Side-chain substitutions in a minibinder against a Dyadobacter AraC family regulator

The target is an AraC family transcriptional regulator from Dyadobacter, possibly a single domain of it, and the binder is a 63-residue miniprotein. All structures and binding outcomes here come from computation, and none has been measured experimentally.

Target sequence: MEPTATTIHAGRIDCLAAKGPLAAGQLPGCWVILHLEDSGQLLFTSGQSLLAGSWPLAGRQGFYCAFMPLFMPEKLARRIERLSIFTAKPKWVVELSEGQAAAVSRIFELLVEELTSEYAHKLDLMRNYVVQMIHFGLKNAGGGS

Starting binder: MSKEFKKANRRIVYVLETTNDPKIIDRAADRFIKLYRKDPDAQKNVYARSVLQVIRLIRAERQ

This is the structural model for those sequences.
Amino acid sequence: MEPTATTIHAGRIDCLAAKGPLAAGQLPGCWVILHLEDSGQLLFTSGQSLLAGSWPLAGRQGFYCAFMPLFMPEKLARRIERLSIFTAKPKWVVELSEGQAAAVSRIFELLVEELTSEYAHKLDLMRNYVVQMIHFGLKNAGGGS
Amino acid sequence: MSKEFKKANRRIVYVLETTNDPKIIDRAADRFIKLYRKDPDAQKNVYARSVLQVIRLIRAERQ
């Protein structure tokens, strides 16, 4: 089994409902990053919270990434869990500057391109892209700047 | 988490990465599940829970 085929999904938000983690019941086990381009927001949630309707995504423009903890090396997954960024109450939402929003969109574009890549180290590269987005969430916590 | 569980966890992750043979996968998965069920710390571990979920998805797709 190829880990990227089962453990990480990414794309435009309007593709999320039609396939991937929702269609196969995978989403409840995932950590989810959403970039809402139309409002300049980056948000972190669980697949369970998303399925419960906590984030109405219809008509929204942007990107999603849904990945299982298994996608990360075990030590990194445990560190991410301890940060509680994907399970926070209230939900972890960051307001991005125009420049920050452009940077996050570019990271998502690179991640989506890598999903179909033949690059020998694509897993490591995709992990780096996801970690960058997590750091955007951590560095801008509490203010949305 | 027990040493035996940690070894089974590494084994099933390796197997999932390297083969599509259902006999090899199921042998490693059964060992993982047996030890997971006896280990409350494993059941709280988010990584181990995602391993279990992947096992369930693979088996469901064989139906």

The starting design sits on the target mainly through helix 4. Binder V46, Y47, S50, V51, Q53 and V54 cover the target's hydrophobic M68, P69 and L70, with V46 also reaching W31 and E81, Y47 reaching E74, and V54 reaching T6. Farther along, binder L57 rests on target Q26 and I58 on target M1. Outside this helix, binder V13 in helix 1 touches target L70, and the loop residue N20 hydrogen-bonds to the backbone of target M1. Each mutant carries one binder substitution, made on the best design so far and compared with it.

Mutant 1. V51M sharply reduces predicted binding. The valine in helix 4 packs against target L70, whereas with methionine the binder has no reliable modelled placement. The longer side chain may not fit this close-packed spot, and V51 stays.

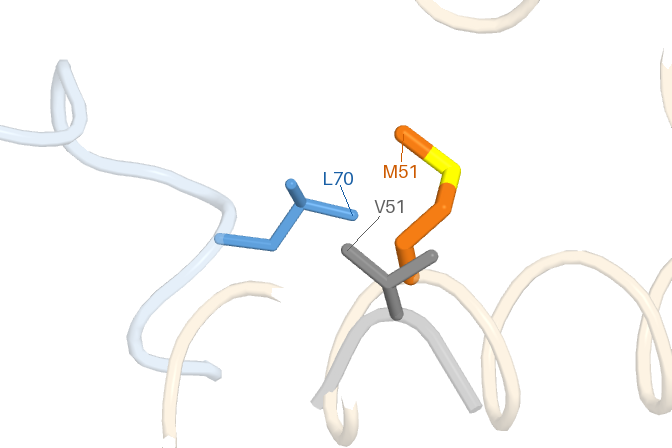
V51M beside target L70, with the old side chain in gray, the new one in orange and target residues in blue. Throughout, dashed lines are the polar contacts of just the one model drawn; the discussion ignores those that don't recur across predictions.

Mutant 2. V46F improves predicted binding. The ring keeps valine's contacts with target W31, P69 and E81 and adds A77 and R78, probably filling this site more completely. Elsewhere, binder Y47 gains a hydrogen bond to the backbone of target M72, binder E17 meets target L123 and forms a salt bridge with R127, and binder I58 leaves target M1. F46 is carried forward.

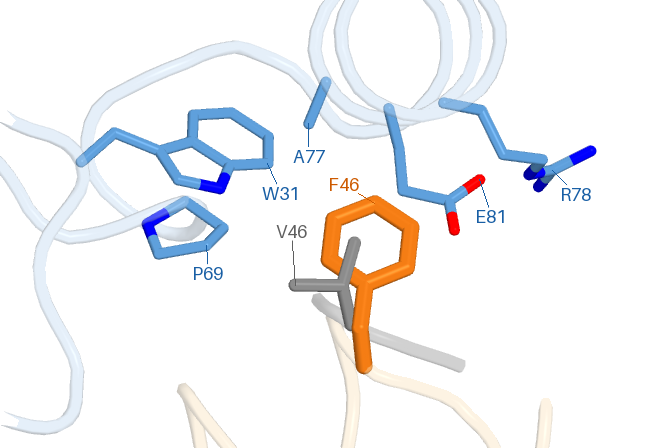
V46F with target W31, P69, A77, R78 and E81.

Mutant 3. N45S is strongly disfavored by the calculation. This loop asparagine has no persistent target contact, yet the serine mutant yields no dependable pose. Contacts do not explain the result, though N45 may help shape the approach to helix 4. It is retained.

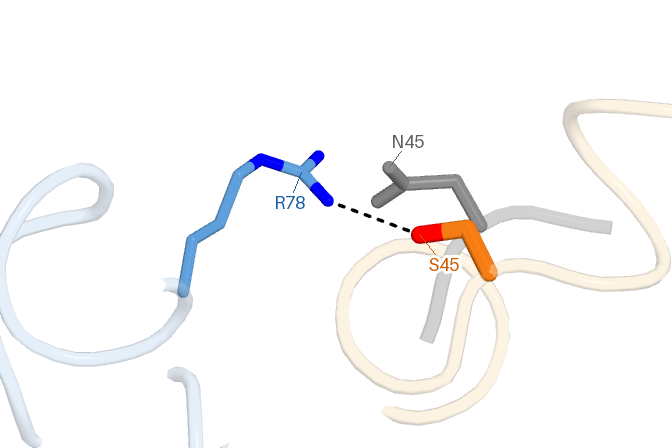
N45S near target R78.

Mutant 4. With E17N, the modelled interaction gets much stronger. This helix 1 position gives up target L123 and the R127 salt bridge, instead packing on T7 and hydrogen-bonding to both T7 and the L70 backbone. A short, neutral amide seems to suit these polar partners, and the wider interface shifts too. Binder L16 gains target L70, while binder Q53 and L57 reach target P28. Binder N9, F46 and Y47 lose contacts with target E74, R78 and P69, respectively. N17 joins F46 in the best design so far.

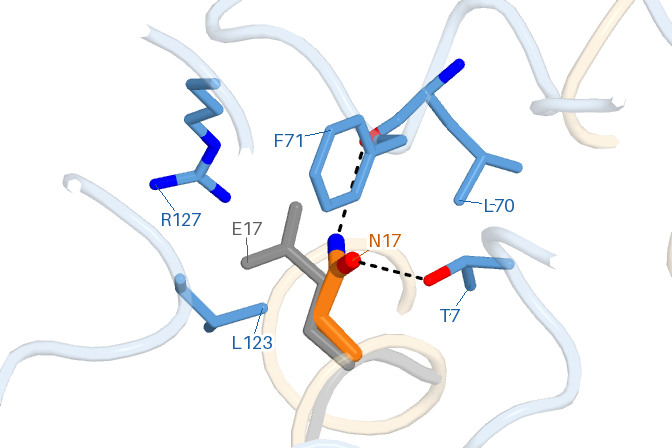
E17N, with the old binder laid onto the new pose, among target T7, L70, F71, L123 and R127.

Mutant 5. Computed binding goes up with V54A. The valine in helix 4 touches target M68 and L70, and alanine keeps only M68. Lost contact does not itself explain a gain, but the smaller residue may relieve crowding, and alanine generally suits helices better. The best design so far now carries E17N/V46F/V54A.

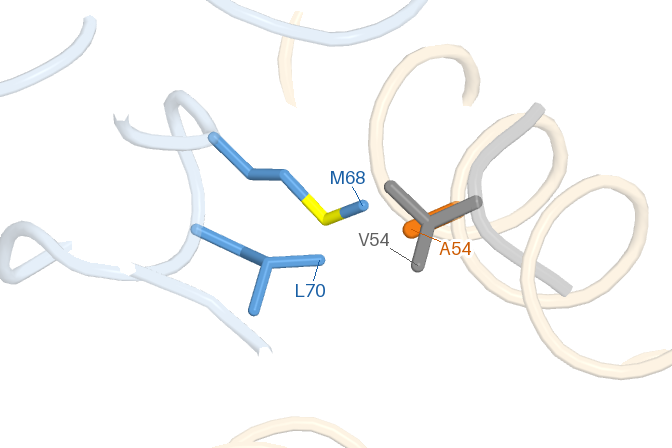
V54A against target M68 and L70.

Mutant 6. N17G makes the modelled interaction far weaker. The hydrogen bonds to target T7 and the L70 backbone disappear, and glycine only grazes P3 and T4. Binder N20 moves from target T4 to M1. This suggests that asparagine contributes through its own bonds, beyond simply being shorter than glutamate, although glycine may also loosen helix 1. N17 stays.

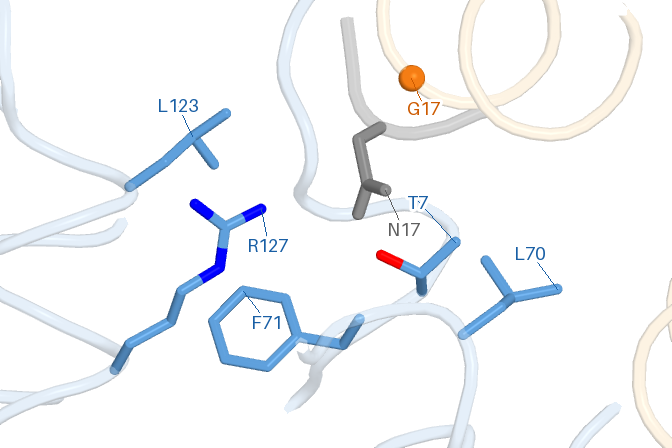
N17G with target T7, L70, F71, L123 and R127.

Mutant 7. F46L brings a large drop in computed binding. Leucine keeps target E81 but loses W31 and P69. Binder Y47 also loses its bond to the target M72 backbone, S50 leaves target P69, and N20 leaves target T4. Hydrophobicity alone appears insufficient here, so F46 is kept.

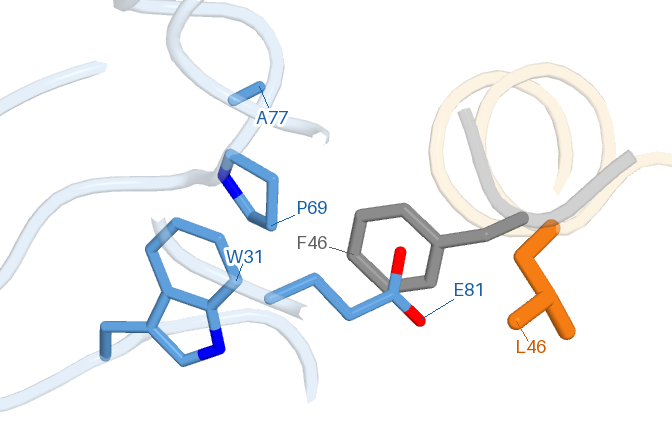
F46L with target W31, P69, A77 and E81.

Mutant 8. Predicted binding is reduced by Y47M. Methionine preserves this helix 4 position's packing on target L70, E74 and A77 and adds P69, but makes no hydrogen bond to the M72 backbone. Binder N20 also loses target T4. The extra packing apparently cannot replace tyrosine's rigid ring and hydroxyl, and Y47 remains.

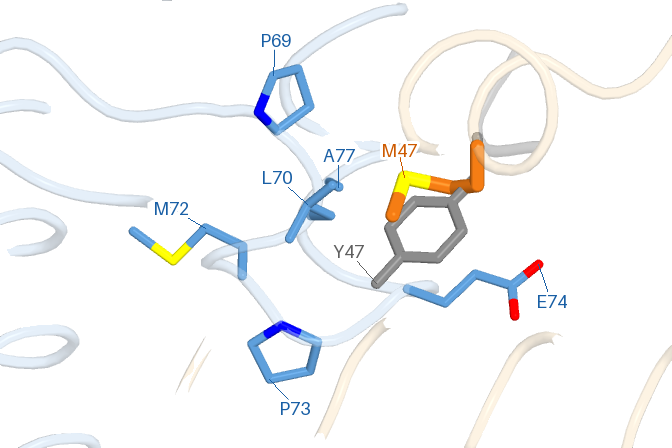
Y47M with target P69, L70, M72, P73, E74 and A77.

Mutant 9. The calculation disfavors L16T. In helix 1, leucine packs on target L70 and hydrogen-bonds through its own backbone to target T6. Threonine only brushes T6, T7 and L70, and is probably too short and polar for the role. New contacts from binder A54 to target L70 and binder L57 to target M68 do not compensate, so L16 stays.

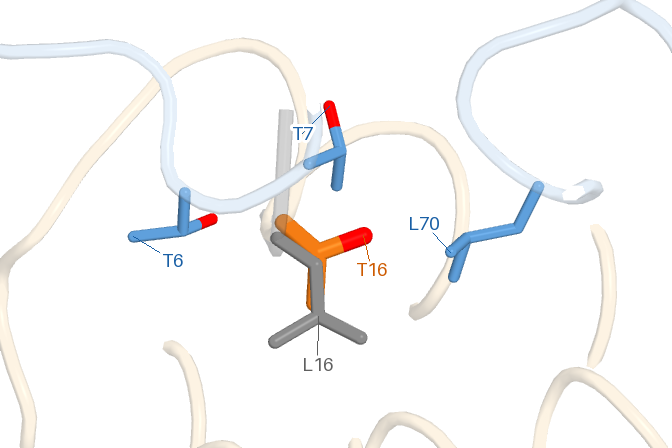
L16T near target T6, T7 and L70.

Mutant 10. E61P leaves predicted binding essentially unchanged. The glutamate, late in helix 4, packs on target G25 and Q26 and hydrogen-bonds to the side chain and backbone of Q26. Proline merely skims target A24, while binder A54 picks up target L70. These peripheral bonds may be worth little, since water can satisfy the same groups. With no gain, E61 is retained.

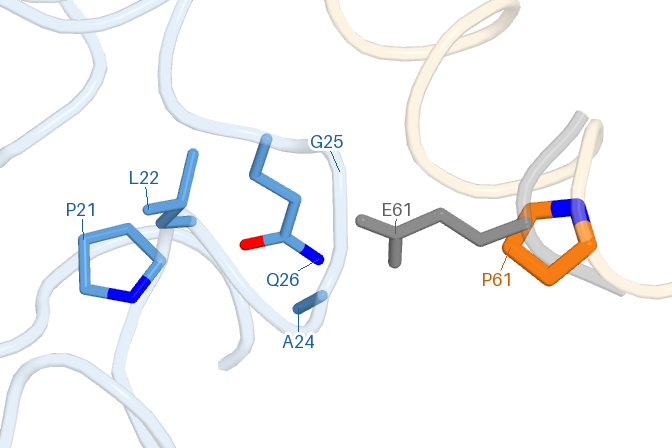
E61P beside target P21, L22, A24, G25 and Q26.

Mutant 11. Computed binding goes down steeply with F46Y. Tyrosine keeps the packing on target W31, P69 and E81 and even adds a hydrogen bond to W31. However, binder Y47 loses its bond to the target M72 backbone, and binder N20 loses target T4. Accommodating the hydroxyl may displace the binder or bury a polar group at a cost. F46 stays.

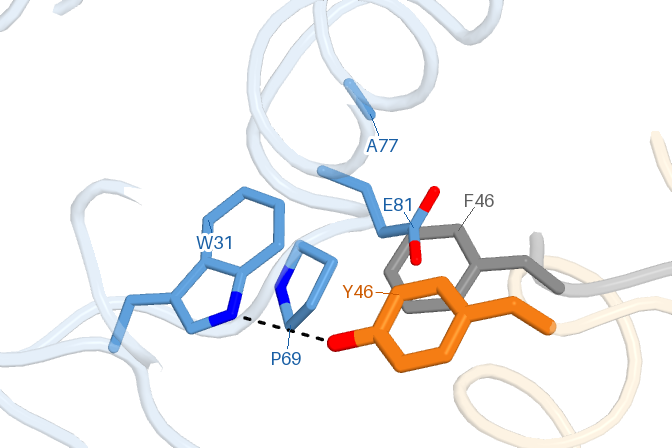
F46Y with target W31, P69, A77 and E81.

Mutant 12. S50L greatly weakens the modelled interaction. Both residues touch target P69 from helix 4, but with leucine, binder F46 loses target W31 and P69. Binder L57 trades target Q26 for M68, and A54 gains target L70. The added bulk probably pries F46 out of its site, and S50 is kept.

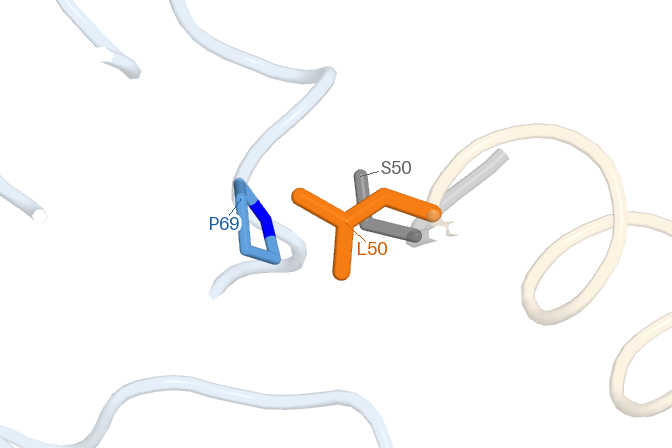
S50L against target P69.

Mutant 13. Predicted binding is much reduced with F46M. Methionine lies against target R78 and E81, abandoning W31 and P69, and binder N20 loses target T4. Taken with valine, leucine and tyrosine, this suggests that the site prefers a flat ring with no polar tip. Phenylalanine remains in place.

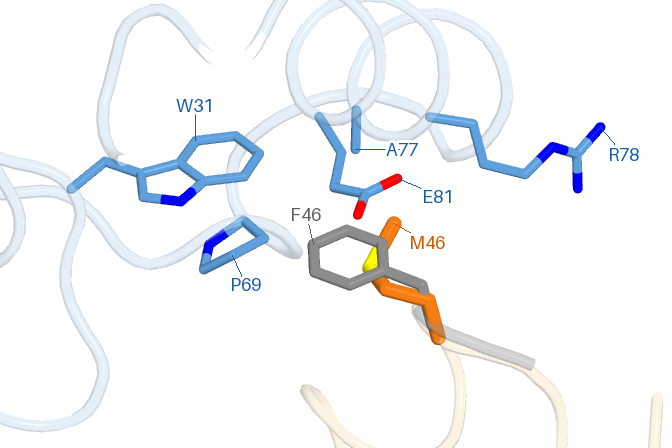
F46M with target W31, P69, A77, R78 and E81.

Mutant 14. Q53L makes no clear difference to computed binding. In the best design so far, this helix 4 glutamine has only marginal contact with target P28, G29 and Q48, and leucine settles on G29. Binder N20 loses target T4 here too, so that loss alone is unlikely to explain the declines in other mutants. Q53 stays.

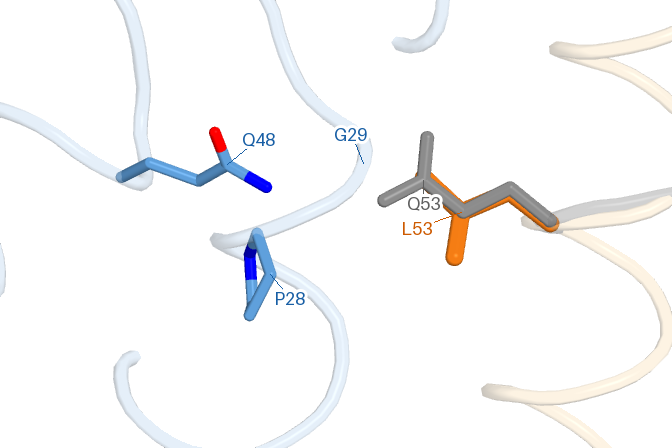
Q53L near target P28, G29 and Q48.

Mutant 15. With L57F, the modelled interaction gets weaker. Leucine in helix 4 packs on target Q26 and P28, while phenylalanine keeps Q26 and exchanges P28 for G25. Binder F46 gains target A77 and R78, and N20 loses target T4. The ring may be too broad to nestle against P28, and L57 is retained.

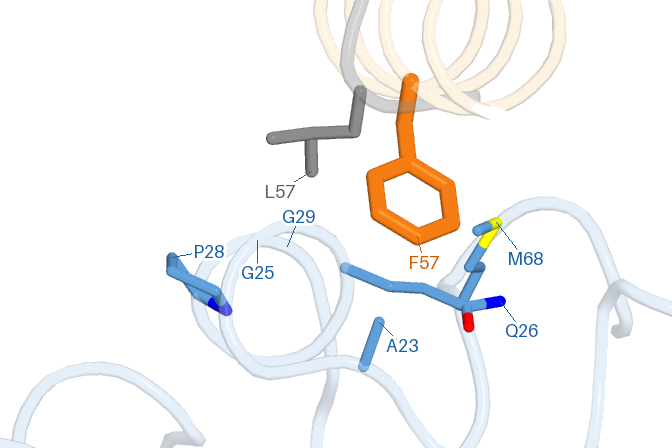
L57F with target A23, G25, Q26, P28, G29 and M68.

Mutant 16. L16Y lowers predicted binding. Tyrosine still packs on target L70, but the backbone hydrogen bond to target T6 is gone. Binder N17 stops packing on target T7, and N20 leaves target T4. Since threonine also loses the T6 bond, leucine's size and shape seem to hold helix 1 in position. L16 is kept.

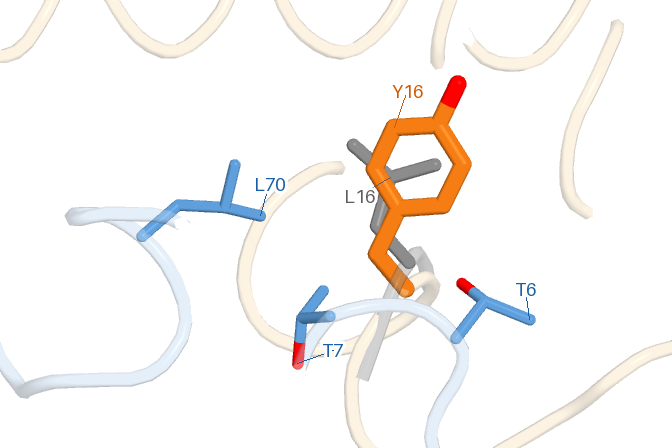
L16Y near target T6, T7 and L70.

Mutant 17. Computed binding holds about level with E61V. Like proline, valine gives up the packing on target G25 and Q26 and both bonds to Q26, and only grazes A24. This again suggests that those contacts are dispensable. The substitution is not carried forward.

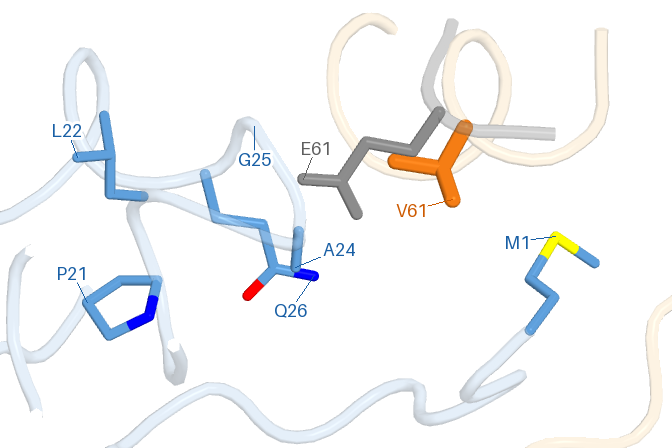
E61V with target M1, P21, L22, A24, G25 and Q26.

The best design overall is mutant 5, E17N/V46F/V54A. Its predicted binding is far better than that of the starting design, and its interface is modelled with confidence.

Final binder: MSKEFKKANRRIVYVLNTTNDPKIIDRAADRFIKLYRKDPDAQKNFYARSVLQAIRLIRAERQ

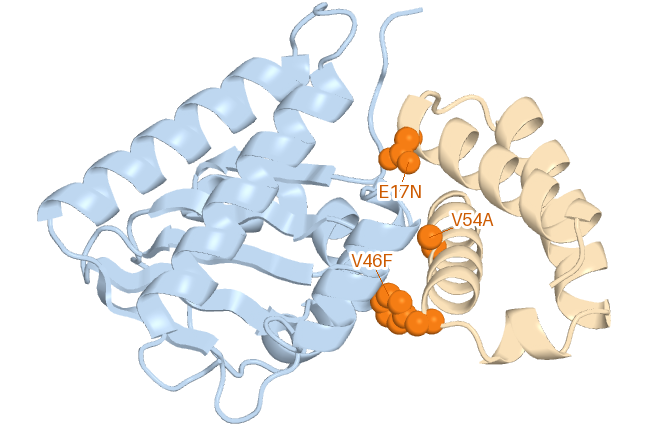
The final complex, with the target in pale blue, the binder in pale orange and the side chains that differ from the start as orange spheres.

Against this target, the predictions favor a close fit of helix 4 over target M68, P69 and L70. Binder position 46 is best served by phenylalanine against target W31 and P69, and position 47 by tyrosine bonding to the target M72 backbone. The adjoining face favors compact residues, namely S50, V51 and A54, followed by L57 against target P28. On helix 1, the predictions favor L16 on target L70 and N17 hydrogen-bonding to target T7 and the L70 backbone. Positions 53 and 61 tolerate the replacements tried.

The calculation disfavors extra bulk at binder positions 50, 51, 54 and 57, an aliphatic chain or an added hydroxyl at 46, and methionine at 47. It also argues against threonine or tyrosine at 16, glycine or glutamate at 17, and serine at 45, even though N45 makes no steady contact with the target.